# Shaping a minibinder against a glutaredoxin domain

The target is a glutaredoxin domain-containing protein from Clostridiaceae.

Target sequence: MKYLLITSKGCNRCEIAKKLLEENGMEFKEVDAFSPEGIDAILTYNTNTNPAIIDTINKRVYSISEFREFIRLKNI

Starting minibinder sequence: DVENLSPAQLLRILMMVDSPEAQIGRNLFKQYLENKGKNPDDPGEEDIAFLRYIVKRLAKQKDFKEALKIIQ

In silico complex, binder last:
Amino acid sequence: MKYLLITSKGCNRCEIAKKLLEENGMEFKEVDAFSPEGIDAILTYNTNTNPAIIDTINKRVYSISEFREFIRLKNI
Amino acid sequence: DVENLSPAQLLRILMMVDSPEAQIGRNLFKQYLENKGKNPDDPGEEDIAFLRYIVKRLAKQKDFKEALKIIQ
């Protein structure tokens, strides 16, 4: 599992992030921001974005727009 | 030590540390309360447990260890 998708209840953009990961064939785990695992990830990676897409291998955090840009650049 | 801190002491230590990690912790607690629709002035026992977990996680850092000495 390479990515954590940090989400919360009532987050409209979280479904967009989930679909973005699915459409690009990314292996991910969806984690509630207010769970112990979510808290640990948020504090470990110092993330302030909602939702947060965390690459656990490369230790990098993306917003939705940052991840789209990452995918765009990767395909060049 | 974090297990024995009062709710007021937990908030005090979280607010007194000036670090990026502390700011993330403060924002996380704020978002948690907003997500539950709660008044930040009236946290319940469940909310205090959440705050304690955040502070416990941050207490591994040097700046928080110093803050703990001050309030104890």
């Amino acid at each position: 599992m390479k990515y954590l998708l940090i989400t919360s209840k009532g987050c409209n953009r979280c479904e967009i992030a989930k679909k973005l990961l699915e459409e690009n064939g990314m292996e991910f785990k969806e984690v509630d921001a207010f769970s112990p695992e979510g808290i640990d990830a948020i504090l470990t990676y110092n993330t302030n974005t909602n939702p947060a897409i965390i690459d656990t291998i490369n230790k990098r955090v993306y917003s939705i727009s940052e991840f789209r840009e990452f995918i765009r650049l990767k395909n060049i | 030590d974090v297990e024995n801190l009062s709710p007021a002491q937990l908030l005090r230590i979280l607010m007194m540390v000036d670090s990026p990690e502390a700011q993330i912790g403060r924002n996380l607690f704020k978002q948690y309360l907003e997500n539950k629709g709660k008044n930040p002035d009236d946290p319940g026992e469940e909310d205090i447990a959440f705050l304690r977990y955040i502070v416990k996680r941050l207490a591994k850092q040097k700046d928080f260890k110093e803050a703990l000495k001050i309030i104890q």

Every structure and outcome here is a model's prediction, not something measured in an experiment.

## The central contacts of helices 2 and 3

Is the edit Y32W, in the binder's helix 2, predicted to enhance affinity, reduce it or leave it alone? It is predicted to reduce it. In the starting design, our baseline until something beats it, binder Y32 rests against the ring of target F34. With tryptophan there, the model cannot place the binder with confidence. Both side chains are aromatic, so the larger double ring may simply fit badly. The baseline keeps its tyrosine.

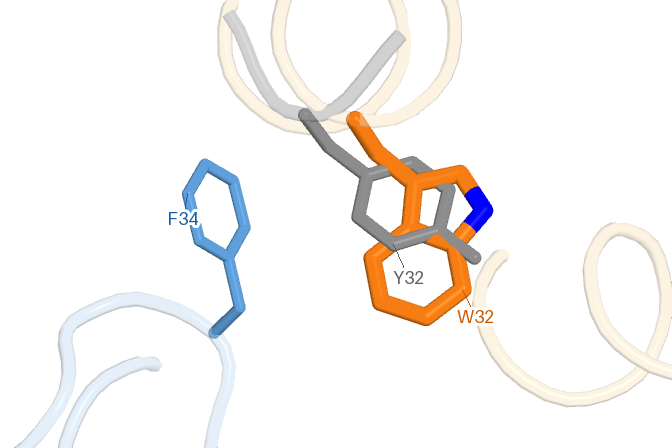
Binder edit Y32W beside target F34, with the old side chain in gray, the new one in orange and target residues in blue. Here and below, any dashes link polar atoms that lie close in one sampled model; only those that persist from model to model count as bonds in the text.

Does R57G, in helix 3, strengthen binding? No, predicted binding gets weaker. Binder R57 forms a salt bridge with target D40, lies against target L43 and hydrogen-bonds to target T44, whereas the glycine candidate has no reliable binding geometry. Glycine offers no side chain to those partners and also tends to loosen a helix, and either could explain the loss. The edit is dropped.

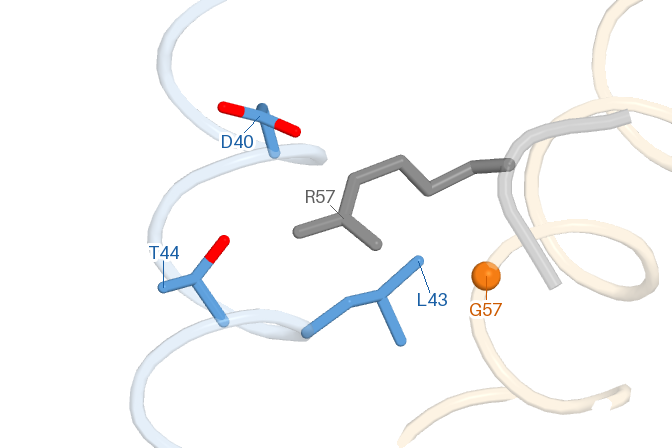
Binder edit R57G, with target D40, L43 and T44.

What effect do M15E in helix 1 and I24V in helix 2 have together? Predicted affinity increases. Binder position 15 makes no lasting contact with the target before or after. Binder I24 touches target L43 and N46, and V24 keeps both while adding target I42. Perhaps the smaller branched side chain lets the helix settle more snugly, but neither edit is tested alone, so neither can take the credit. Both enter the baseline.

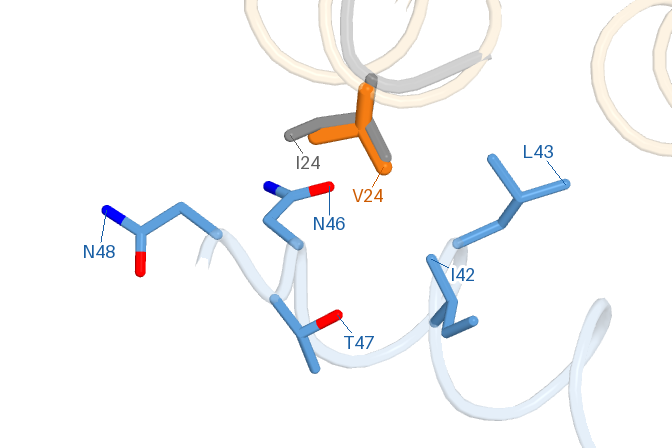
Binder edit I24V, with target I42, L43, N46, T47 and N48.

How should we classify Y32V in helix 2 combined with Y53R in helix 3? The prediction is strongly affinity-reducing. In the baseline, binder Y32 meets target F34, while binder Y53 covers target P36 and I39 and hydrogen-bonds to target D40. Without the two tyrosines, no dependable complex emerges. A short valine and a flexible, charged arginine are plausibly poor substitutes for broad rings on a largely nonpolar surface, though we cannot divide the blame. Neither is kept.

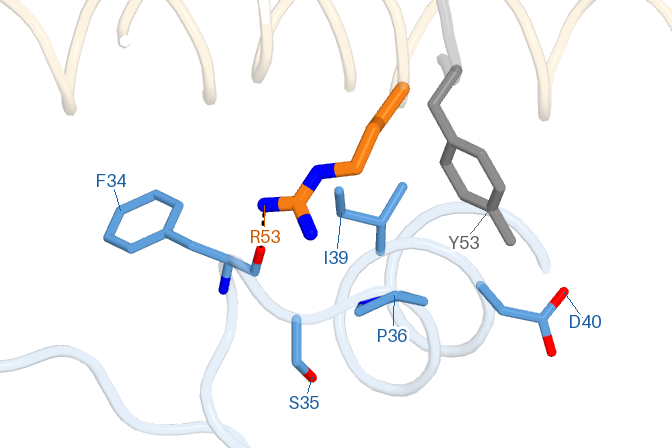
Binder edit Y53R, with target F34, S35, P36, I39 and D40.

Do P20A in helix 2 and L58I in helix 3 tighten binding? No, modelled binding gets far weaker. Binder P20 only grazes target N46, and binder L58 sits against target L43. After the edits, the binder's placement is uncertain. Isoleucine branches closer to the backbone than leucine and may spoil the fit, while removing proline could alter the start of helix 2. The pair cannot tell us which matters, and the baseline stands.

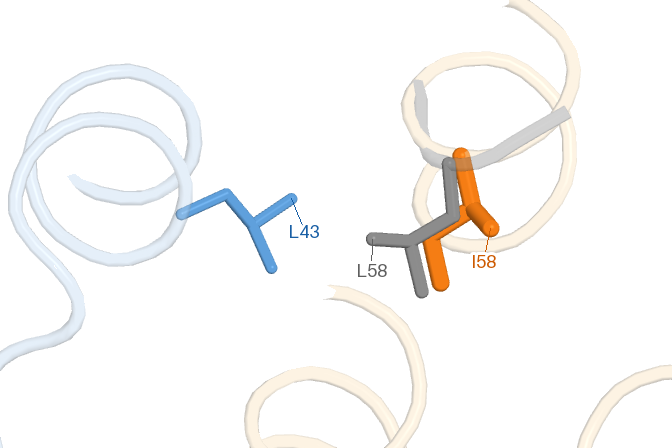
Binder edit L58I, with target L43.

## The polar side chains around the core

What does Q31M, in helix 2, do to affinity? It has no discernible effect in the prediction. Binder Q31 just brushes target F34, whereas M31 lies against both F34 and N50 of the target. Binder R57 also gains packing against target D40. These added contacts do not explain the flat result, so take care when judging a design by how much it touches. The baseline retains glutamine.

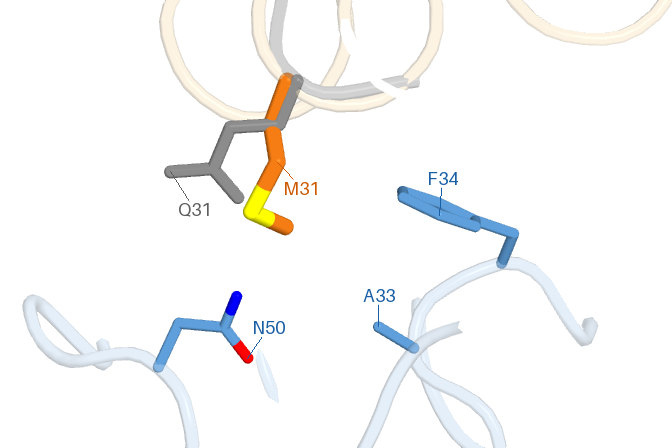
Binder edit Q31M, with target A33, F34 and N50.

Is E21M, early in helix 2, enhancing, reducing or neutral? It reduces computed affinity. Binder E21 makes only glancing contact with target L43 and N46, yet the methionine candidate cannot be positioned reliably. So little contact hardly accounts for the loss. One possibility is that this spot, beside the amide of target N46, suits a polar side chain better than an oily one. Methionine is set aside.

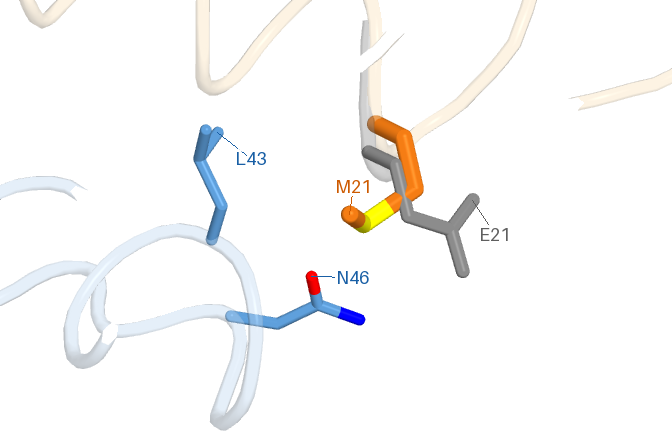
Binder edit E21M, with target L43 and N46.

Does R57M, in helix 3, make the binder hold more strongly? No, binding is predicted to be much weaker. The arginine's salt bridge to target D40, hydrogen bond to target T44 and contact with target L43 give way to a complex the model cannot settle. Methionine is long and comfortable in a helix, but like glycine it lacks a side-chain hydrogen-bond donor. That suggests target D40 needs a polar partner. R57 stays.

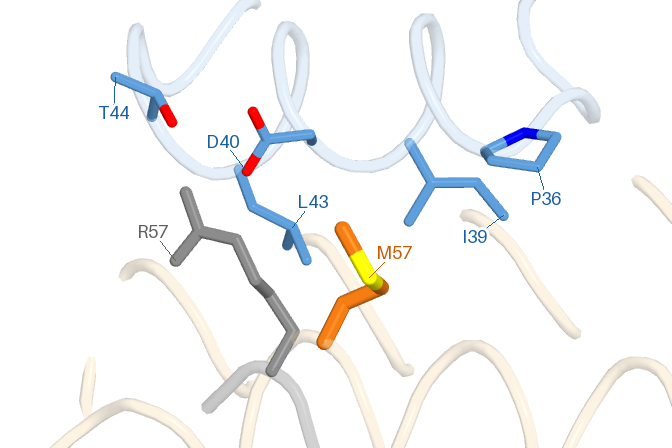
Binder edit R57M, with target P36, I39, D40, L43 and T44.

How does E21K, in helix 2, affect affinity? Predicted affinity rises. Where the glutamate scarcely reaches the target, binder K21 hydrogen-bonds to the backbone of target L43 and to target N46. Binder R57 also picks up packing against target D40. Lysine carries a hydrogen-bond donor at the end of a long arm, which neither glutamate nor methionine supplies, and that is a likely reason for its advantage. K21 joins the baseline.

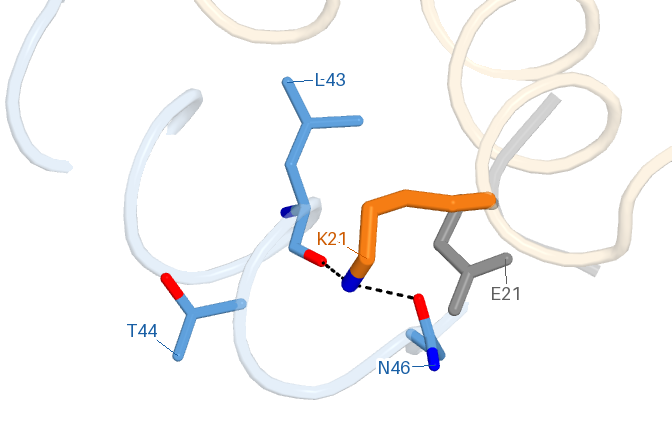
Binder edit E21K, with target L43, T44 and N46.

Would you call N35H in helix 2, paired with D63E in helix 4, helpful, harmful or neutral? For predicted affinity, the pair is neutral. Binder N35 hydrogen-bonds to the backbone of target K9 and leans on target F34. H35 touches both but loses the hydrogen bond, and binder V24 loses contact with target L43. Binder position 63 has no stable target partner in either form. The new packing may roughly offset the losses, and neither edit is carried forward.

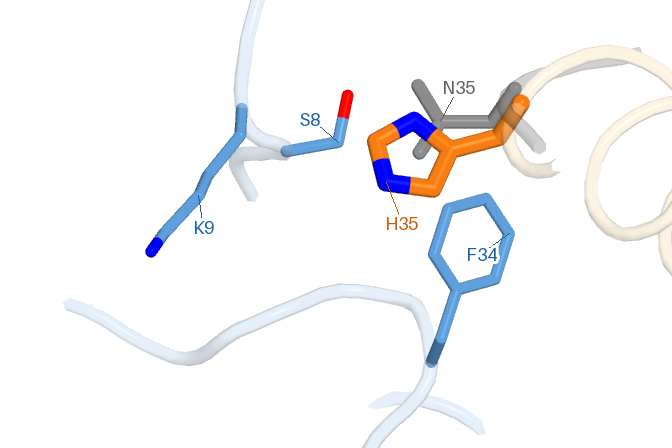
Binder edit N35H, with target S8, K9 and F34.

## The surface around target L43

Do Y53V and L58F, both in helix 3, strengthen binding? No, computed binding weakens sharply. The baseline sets binder Y53 against target P36, I39 and D40, and binder L58 against target L43. This candidate yields no trustworthy arrangement of the two proteins. Shrinking one side chain may leave a gap while enlarging the other causes crowding, although their separate effects are unknown here. Both edits are discarded.

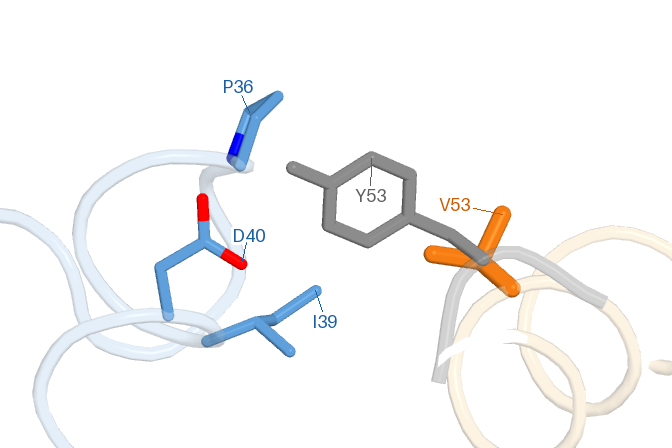
Binder edit Y53V, with target P36, I39 and D40.

What happens to affinity with G25A in helix 2 and N39S in the following loop? It increases in the model. Binder A25 skims target L43 just as the glycine does, binder position 39 still has no persistent target contact, and binder V24 loses its packing against target L43. The contacts therefore do not explain the gain. Alanine generally favors a helix more than glycine does, so a steadier binder is one possible cause. The baseline takes both edits.

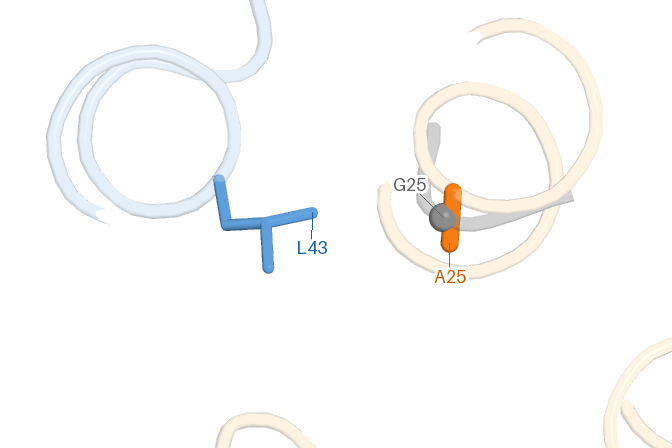
Binder edit G25A, with target L43.

Where does L58N, in helix 3, belong: with the edits that raise affinity, lower it or change nothing? It lowers predicted affinity greatly. Binder L58 and target L43 make a leucine-to-leucine contact, and with asparagine the model finds no convincing way to seat the binder. A shorter, polar amide is presumably a poor partner for that nonpolar surface. Because this edit comes alone, it shows that position 58 matters in its own right. The leucine remains.

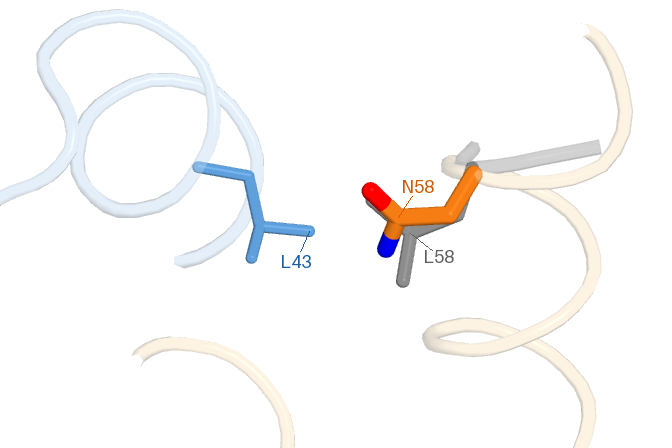
Binder edit L58N, with target L43.

Is binding stronger with D1S at the binder's N-terminus and Q61Y in the loop after helix 3? Yes, it is predicted to be stronger. Neither original residue contacts the target steadily, nor does S1, but Y61 lightly touches target L43 and T44. Elsewhere, binder K21 gains packing against target N46, and binder V24 against target T47. The tyrosine may extend the rim and shift the fit a little, though its contribution is not isolated. Both edits pass into the baseline.

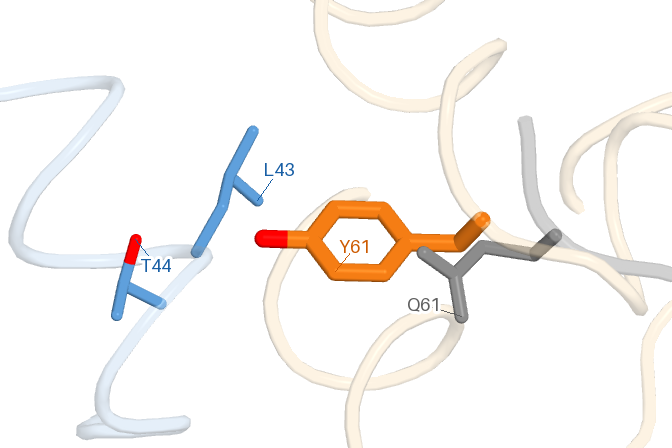
Binder edit Q61Y, with target L43 and T44.

## The flanks and the region near target D40

What is the effect of N27L in helix 2 together with Y53V in helix 3? Expected affinity decreases. Binder N27 rests against target N48 and hydrogen-bonds to it, while L27 has no regular contact. Binder Y53 covers target P36 and I39, while V53 only just reaches I39. Binder K21 also trades its packing against target N46 for a hydrogen bond to the backbone of target T44. Losing either the amide's pairing or the ring's coverage could be responsible, and the baseline is unchanged.

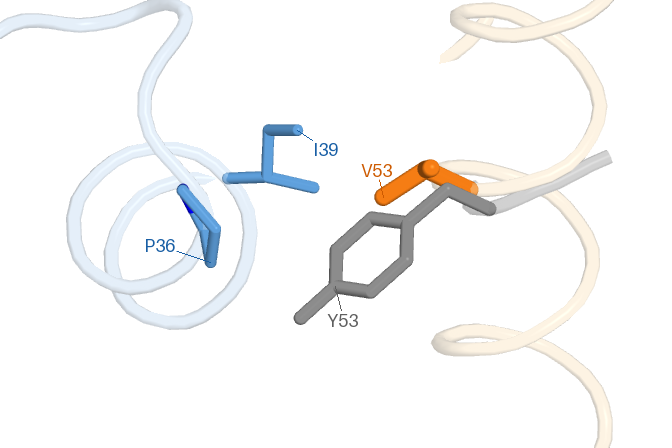
Binder edit Y53V, with target P36 and I39.

Does K30A in helix 2, with K62R in helix 4, count as enhancing, reducing or neutral? The predicted effect on affinity is neutral. Neither binder position engages the target consistently, before or after. Trimming one lysine and exchanging the other for another positive residue probably changes little that the target encounters. The baseline keeps both lysines.

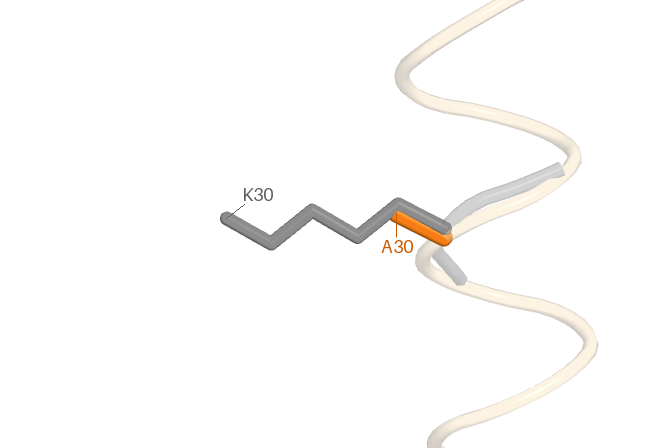
Binder edit K30A, with no target residue near enough to be drawn.

Does R57N, in helix 3, improve binding? No, modelled binding stays about the same. In this baseline, binder R57 contributes just its salt bridge to target D40. N57 hydrogen-bonds to that aspartate and touches target L43, while binder K60 takes over the salt bridge. This fits the idea that target D40 needs a polar partner, which need not be arginine. Remember, though, that glycine and methionine are tested on earlier baselines, so the comparison is imperfect. R57 is retained.

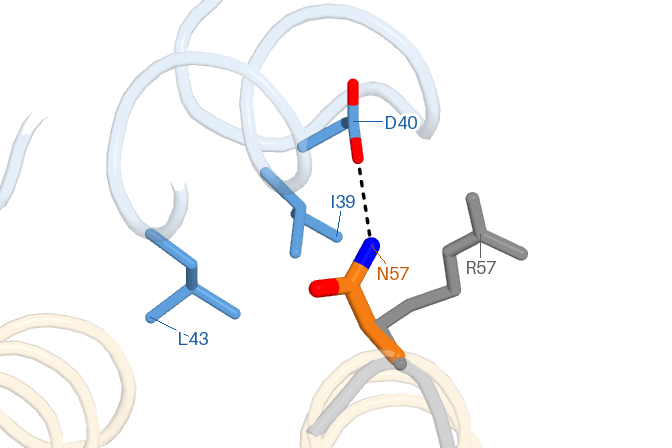
Binder edit R57N, with target I39, D40 and L43.

## The interface as a whole

The best design overall carries D1S, M15E, E21K, I24V, G25A, N39S and Q61Y. It is predicted to bind far better than the starting design, and its interface is modelled with confidence.

Final sequence: SVENLSPAQLLRILEMVDSPKAQVARNLFKQYLENKGKSPDDPGEEDIAFLRYIVKRLAKYKDFKEALKIIQ

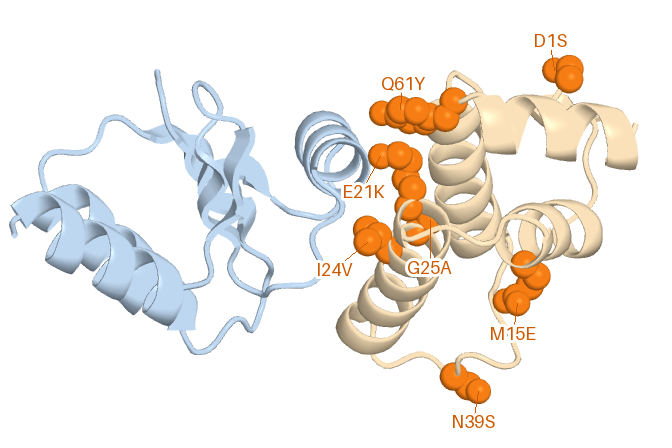
The whole final complex, with the target in pale blue, the binder in pale orange and the side chains that differ from the start as orange spheres.

So what does this target want from a binder? The predictions favor closely fitted nonpolar and aromatic side chains over target F34, P36, I39, I42 and L43. Binder L28, Y32 and F50 gather around target F34, joined by Q31, where methionine does about as well. Binder Y53 covers target P36 and I39, the small V24 meets target I42, and L58 meets target L43. Binder L28 and F50 are never edited, so their importance is inferred from contacts alone.

Around that core, the predictions favor polar partners: lysine at binder position 21 for target N46 and the L43 backbone, and arginine or asparagine at 57 for target D40. Binder N27 pairs with target N48, and binder N35 with the backbone of target K9, although histidine appears tolerated at 35. Binder A25 and Y61 are worth keeping at the rim, bearing in mind that each, like V24, arrives with a second edit.

The predictions argue against tryptophan at binder position 32, methionine at 21, glycine or methionine at 57, and asparagine at 58. Every candidate that replaces binder Y53 or L58 also fares worse, though most carry another edit. The favored course is to preserve the shapes in the core and look for gains along its edges.